# Mutating a helical minibinder against a DUF3168 protein

The binder covered a mixed surface on a DUF3168 domain-containing protein from Alphaproteobacteria: a short helical stretch, neighboring strands and flanking loops, with aromatic and aliphatic side chains bordered by acidic ones. All structures here were predicted, and every effect on binding was inferred from those models rather than measured.

Target sequence: MDDYLAVEPLIISRLREQIPNTTIKSTWGAPKILENPDLAPAVLVFLEEDKPNQENGTSQKVEQIWLCLVVVSDAQNEAGPLISQVIKAMNFWQPPGETFTCFKRVKSNFSPDYSPNGVYYFPLAFSTSFIFEV

Starting binder, 78 residues: NLKRARAIMKLQAVVIKLLMKGIDSDEEIDRYLEELDDDFDESYDVYEAALERMEEESGSPRLRRARRRLRELHRRRQ

Here is the predicted structure of the unmutated complex.
Amino acid sequence: MDDYLAVEPLIISRLREQIPNTTIKSTWGAPKILENPDLAPAVLVFLEEDKPNQENGTSQKVEQIWLCLVVVSDAQNEAGPLISQVIKAMNFWQPPGETFTCFKRVKSNFSPDYSPNGVYYFPLAFSTSFIFEV
Amino acid sequence: NLKRARAIMKLQAVVIKLLMKGIDSDEEIDRYLEELDDDFDESYDVYEAALERMEEESGSPRLRRARRRLRELHRRRQ
């Protein structure tokens, strides 16, 4: 594997397939959503953290923690259902092929938060691992 | 490569935090950009390119301001 972020399009496709009527964006599109509450609800996908393990030779086992950030303007009515949909789509999901391990929910370094722009954020983190060839 | 990917990840995390907190002053932006720490000069081209892409795709005035602050931080470290 020589694309460190290769799982990102797989996550995006999974979420769009499982949550078809909600905006799903990668990090590159996240600022537009974060700046504009009228574009909520959305799920923003970005790499929160990576954990490269020390292994010798030409390969390294890498754990990646991917954040699915649920962004809503109406927390009372929108947050619970969308949080549940993301968890159901991602937790224990095996990406296609043999490269990535099954995703499992883990603790996020981000906390639920409120933006002065009028949106609420709910971080949901999921871990996968793969072998990275240098 | 791995170093470039990790630099992109660090910049994206700083940008997301800045946007989530509604940061809009030069002084506060500078404090967040300082998280881009000891490898700053080596990674600057990657940071600037990633931030430019995020700004162009979003049209965010705050990210345009952050780009100016990133360039200023780099200039002062010269």

The binder's helix 1 ran along this surface, from the target's Y4, past the strand carrying F46 to D50, to F110, D113 and Y121. Binder helix 3, helix 4 and the loop between them met the target's helical stretch from T27 to E35. Each mutant was made from the working design, the best one so far, and compared with it. Mutations always refer to binder residues.

## The rim around target P31 and E35

L63F, in helix 4, was predicted to weaken binding. The leucine had rested against the ring of target P31, and with phenylalanine the model could not place the binder reliably. A rigid aromatic group may have been too bulky here.

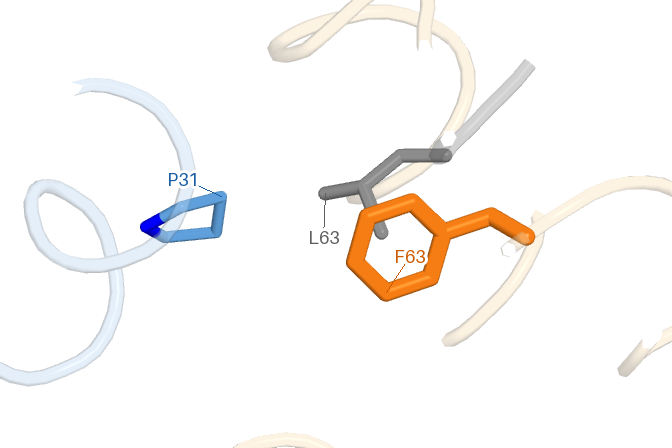
L63F near target P31, with the old side chain in gray, the new one in orange and target residues in blue, as in all the close-ups. In every panel, a dashed line is a polar contact in that particular model; the description keeps to bonds found in a majority of the models.

L19I, in helix 1, left predicted affinity about the same. Isoleucine met target P31, L34 and E35 just as leucine had, suggesting that this patch accepted either branching pattern. Binder L2 also reached target F132, without evident benefit. The mutation was not kept.

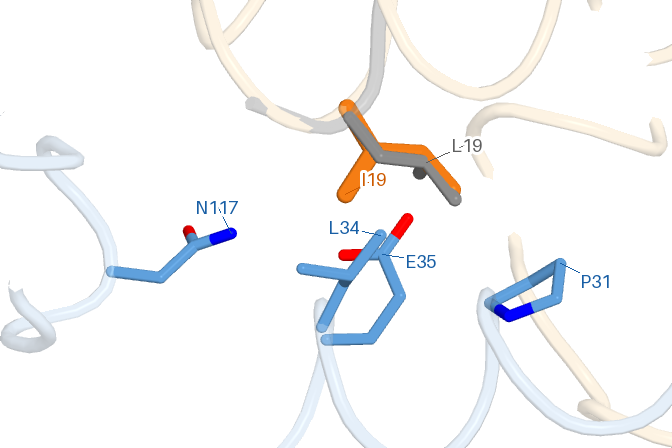
L19I with target P31, L34, E35 and N117.

L63S was disfavored by the calculation. Serine only grazed target P31, and binder S60 no longer lay snugly against target E35. New contacts from helix 1 to target F132, W28 and L69 did not compensate. A small polar side chain probably left too much of the proline uncovered.

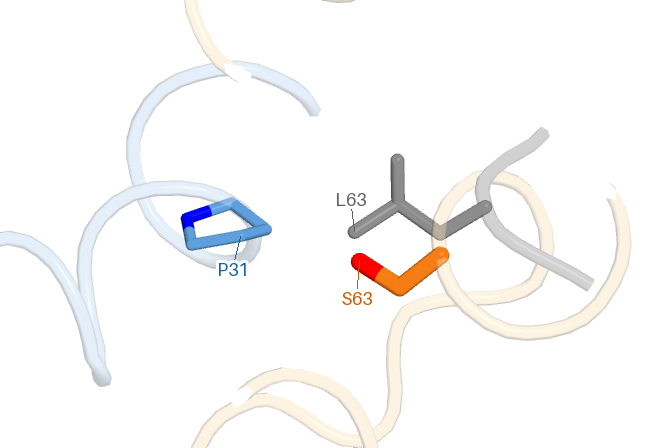
L63S beside target P31.

With S58E and R62M together, predicted affinity decreased. S58, in helix 3, had sat against target P31 and K32, while R62, in helix 4, had formed a salt bridge with target E35. The mutant gave no dependable complex. Crowding at 58 or loss of the charge pair could have been responsible, but the two were not separated.

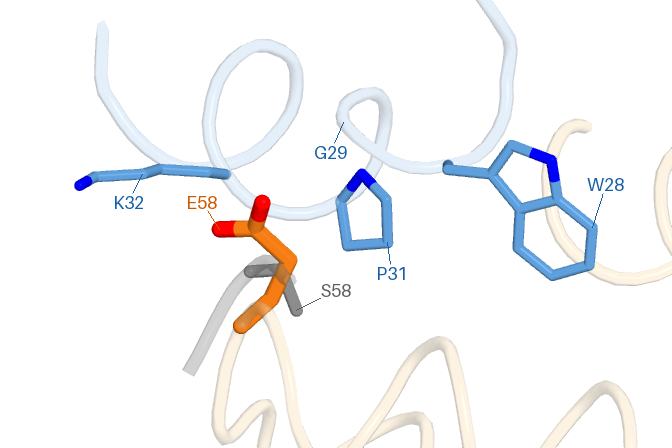
S58E with target W28, G29, P31 and K32.

## The aromatic patches at target W28 and Y121

M54L, in helix 3, made no appreciable difference to predicted binding. Methionine had spanned target T27, W28 and P31, and the shorter leucine retained W28 and P31. Nonpolar cover for those rings seemed to matter more than reaching T27. The working design kept methionine.

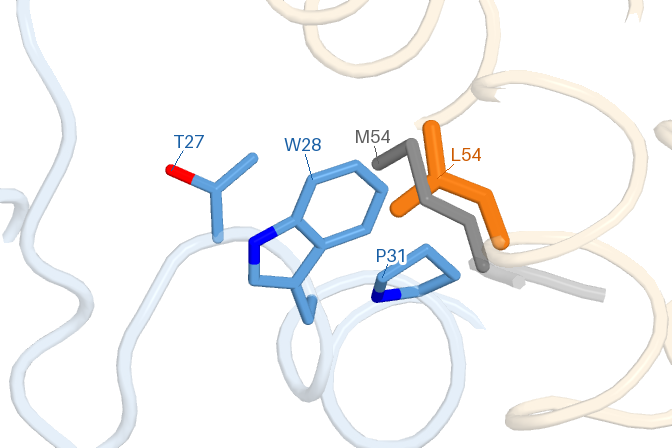
M54L with target T27, W28 and P31.

The pair V15I and M54T was predicted to weaken binding. V15, in helix 1, had only brushed target P31, whereas M54 had lain across T27, W28 and P31. No trustworthy arrangement emerged for the mutant. Threonine may have been too short and polar to cover the rings, although the extra bulk at 15 could also have interfered.

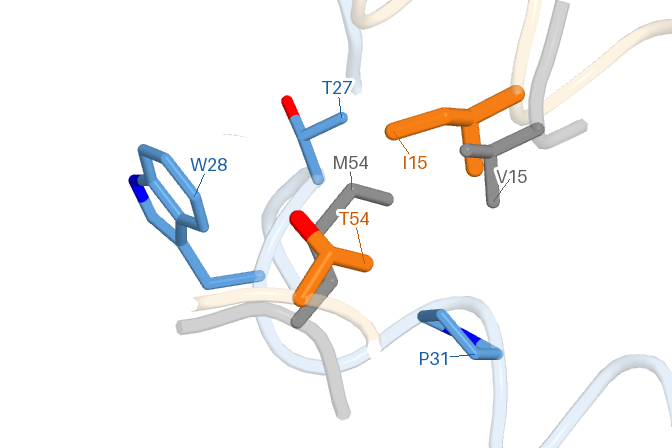
M54T and V15I with target T27, W28 and P31.

For M20H, in helix 1, predicted affinity decreased sharply. Methionine had nestled against target F110 and Y121, and with histidine the binder's placement became uncertain. A flexible, nonpolar chain can mold itself to aromatic rings, which the stiffer, more polar imidazole presumably did less well.

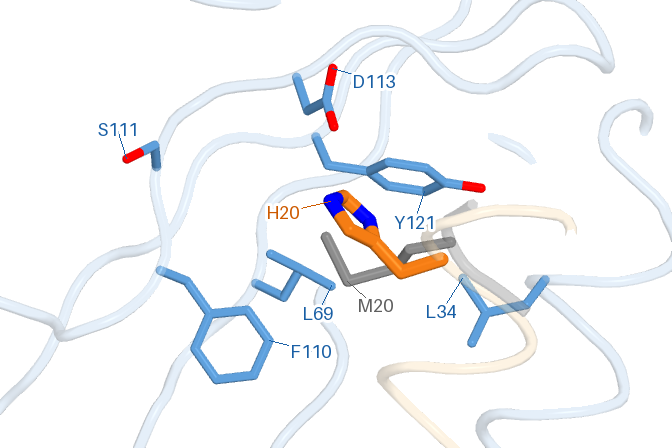
M20H with target L34, L69, F110, S111, D113 and Y121.

## The binder's loops and helices 3 and 4

The calculation disfavored S60E, in the loop before helix 4. Serine had lain against target E35 and hydrogen-bonded to it, while the glutamate mutant yielded no reliable model. Replacing a small hydrogen-bond donor with a negative charge next to another carboxylate was a likely source of repulsion.

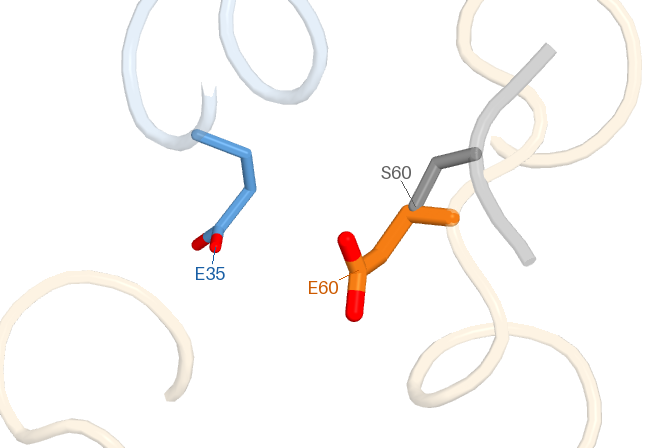
S60E beside target E35.

L63Q was predicted to weaken binding greatly. Leucine's contact with target P31 gave way to a complex that could not be modelled with confidence. Since phenylalanine and serine had also fared poorly, the position appeared to need both moderate size and aliphatic character. The contacts did not explain why glutamine cost the most.

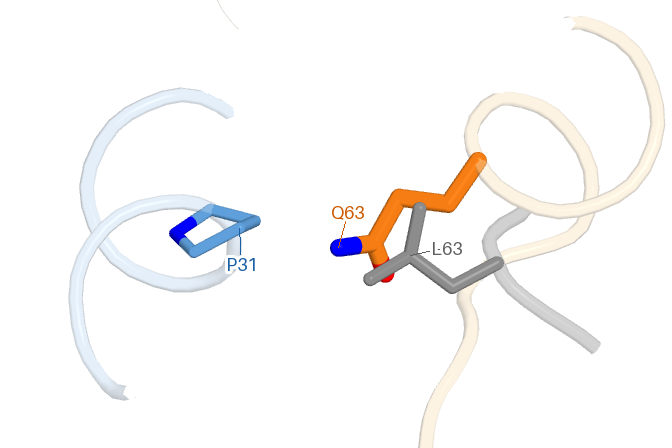
L63Q beside target P31.

Combining I23V with M54L left predicted affinity essentially unchanged. Position 23, in the loop after helix 1, had no consistent contact with the target as either residue. L54 again covered target W28 and P31 without reaching T27, and binder S60 loosened against target E35. Neither mutation was carried forward.

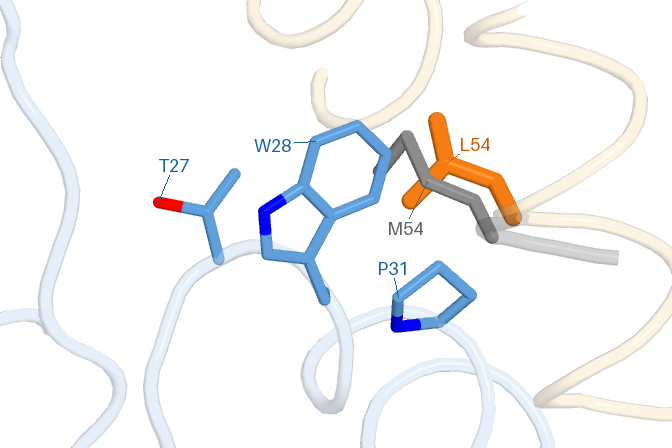
M54L with target T27, W28 and P31.

## Between the target's helical stretch and its strands

M20H with M54W was disfavored. The mutations replaced the methionine against target F110 and Y121 and the one against T27, W28 and P31, and no clear binding arrangement resulted. The decline was smaller than for M20H alone, but without a reliable structure it was unclear whether tryptophan contributed anything useful.

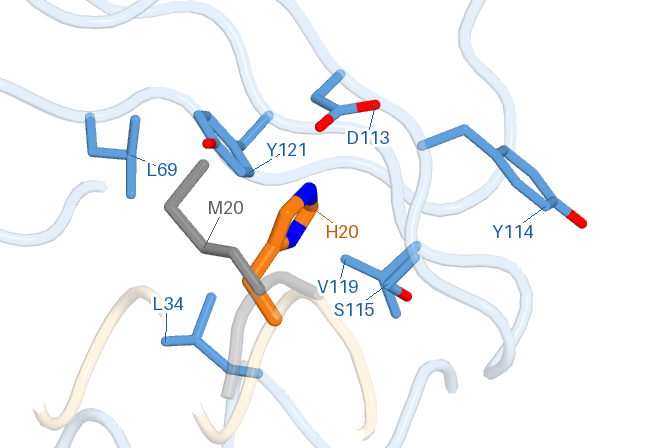
M20H with target L34, L69, D113, Y114, S115, V119 and Y121.

Predicted affinity decreased with L19F and M54I. F19 kept leucine's contacts with target P31, L34 and E35, and I54 kept W28 and P31 but lost T27. Binder Q12 gained a hydrogen bond to target T27, while binder I16, S58 and S60 eased away from target L34, K32 and E35, respectively. The larger ring or the β-branched isoleucine may have shifted the helices, but neither was tested alone.

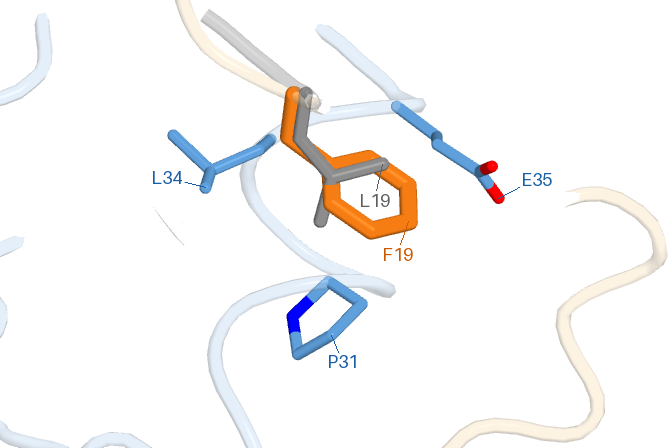
L19F with target P31, L34 and E35.

M20H paired with R62E was strongly disfavored by the calculation. The original residues had supplied the contact with target F110 and Y121 and the salt bridge to target E35, and the mutant could not be positioned with any certainty. Glutamate at 62 might have repelled E35, but M20H alone had already caused a large decline, so the charge reversal's share was unknown.

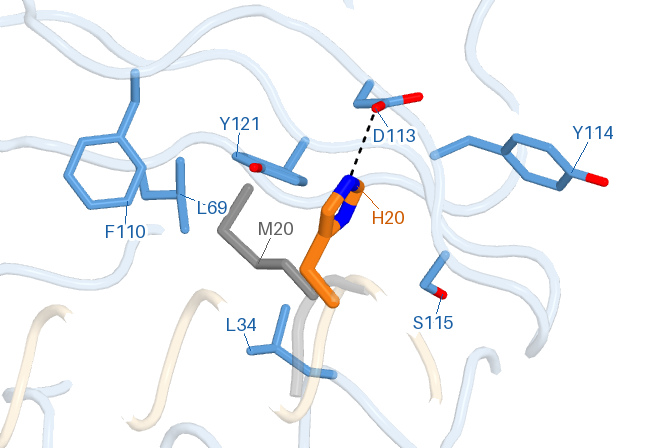
M20H with target L34, L69, F110, D113, Y114, S115 and Y121.

## Helix 1 and the neighboring start of helix 4

A5I with L19F, both in helix 1, was predicted to strengthen binding greatly. Alanine had touched target Y4, and the larger isoleucine reached L5 as well. F19 lay against target L34 and E35 but no longer P31. Between them, binder Q12 traded its close packing with target T27 for F46, binder I16 moved from target L34 to F110, and binder M9 left target D50.

The helix seemed to have settled differently, with more hydrophobic contact near its beginning. Because L19F had also appeared in a disfavored pair, A5I was a plausible contributor, but no mutant isolated it. Both mutations entered the working design.

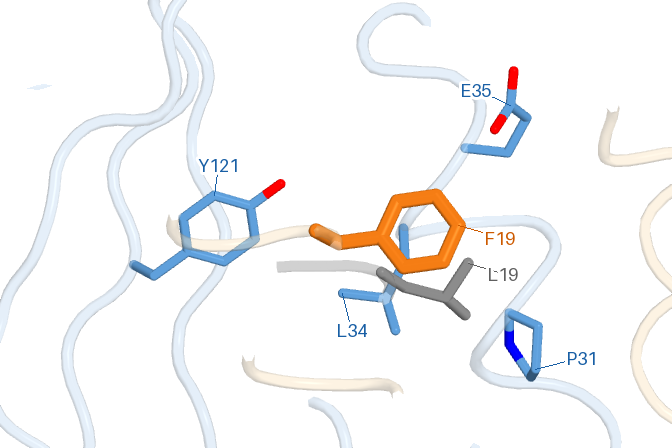
L19F with target P31, L34, E35 and Y121.

P61A, at the start of helix 4, was predicted to weaken binding greatly. Proline had only skimmed target E35, and alanine made no lasting contact. However, binder S60 loosened against E35, binder Q12 and I16 lost target F46 and F110, and binder M9, Q12 and F19 returned to target D50, T27 and P31. Proline restricts the backbone and suits the first turn of a helix, so its value was probably structural.

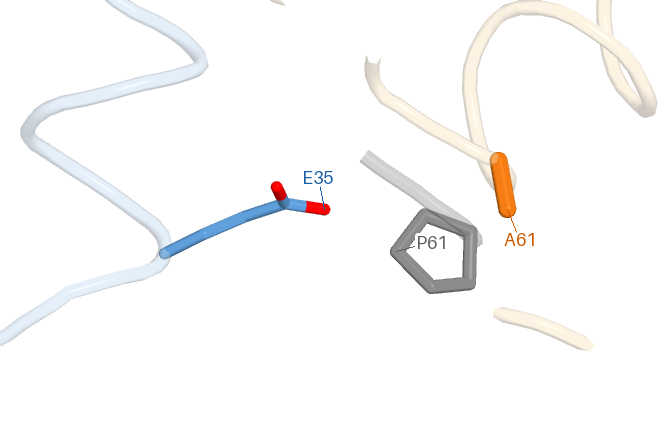
P61A beside target E35.

With I16L and R62I, predicted affinity decreased steeply. L16 met target F46 and F110 as isoleucine had. R62 only grazed target E35 in this working design, and I62 had no stable target contact. Binder F19 regained target P31, while binder M54 lost it and S60 slackened against E35. Altered shape at 16 or loss of positive charge near E35 may have mattered, but these modest contact changes did not explain the size of the decline.

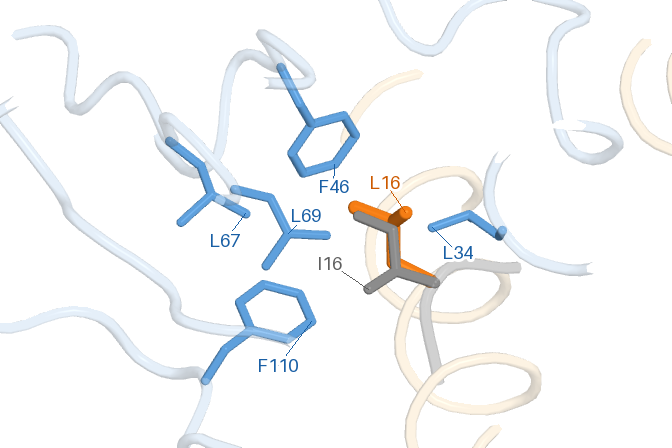
I16L with target L34, F46, L67, L69 and F110.

Q12M, in the middle of helix 1, was predicted to strengthen binding. Glutamine had hydrogen-bonded to target T27 and leaned on F46. Methionine gave up the hydrogen bond and made nonpolar contact with both residues. Binder K21 also drew closer to target D113, and binder L63 regained target P31. A nonpolar chain of similar length apparently suited the phenylalanine's surroundings better than an amide did, and Q12M joined the working design.

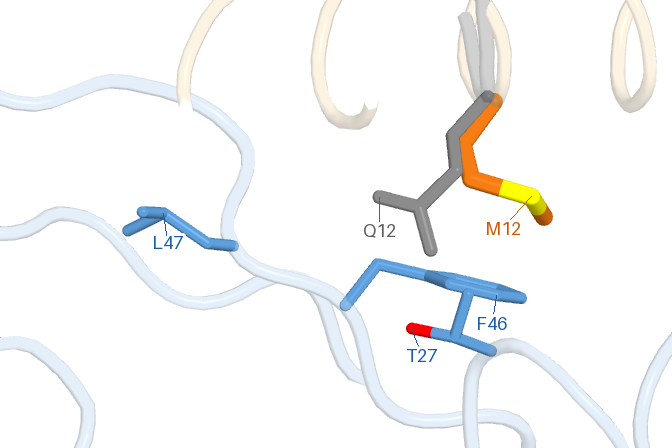
Q12M with target T27, F46 and L47.

## The interface as a whole

The best design carried A5I, Q12M and L19F. The calculation strongly favored it over the starting binder and modelled its interface with confidence.

Final sequence: NLKRIRAIMKLMAVVIKLFMKGIDSDEEIDRYLEELDDDFDESYDVYEAALERMEEESGSPRLRRARRRLRELHRRRQ

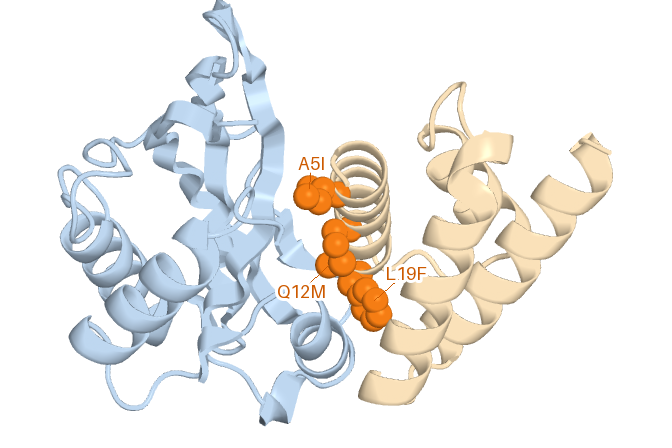
The final complex, with the target in pale blue, the binder in pale orange and the side chains that differ from the start as orange spheres.

For this target, the predictions favored a largely hydrophobic face along binder helix 1. I5 covered target Y4 and L5, M9 lay along L47 to E49, M12 met T27 and F46, and I16 met F46 and F110. F19 rested against L34 and E35, and M20 against Y121. Methionine was preferred to glutamine at 12 and to histidine at 20, whereas I5 and F19 were supported only as a pair. Salt bridges from binder R6 to target D50 and from binder K21 to target D113 flanked this face, although neither was tested by mutation.

Around the target's helical stretch, the predictions favored medium-sized nonpolar side chains: methionine or leucine at binder position 54 over W28 and P31, and leucine at 63 against P31. Near target E35, they favored the small hydrogen-bond donor S60 and the rigid P61. Keeping binder S58 and R62 was also consistent with the results, though both were changed only in double mutants.

The changes to avoid, by these calculations, were histidine at 20, an aromatic or polar side chain at 63, an acid at 60 facing target E35, and loss of the proline at 61, even though it hardly touched the target.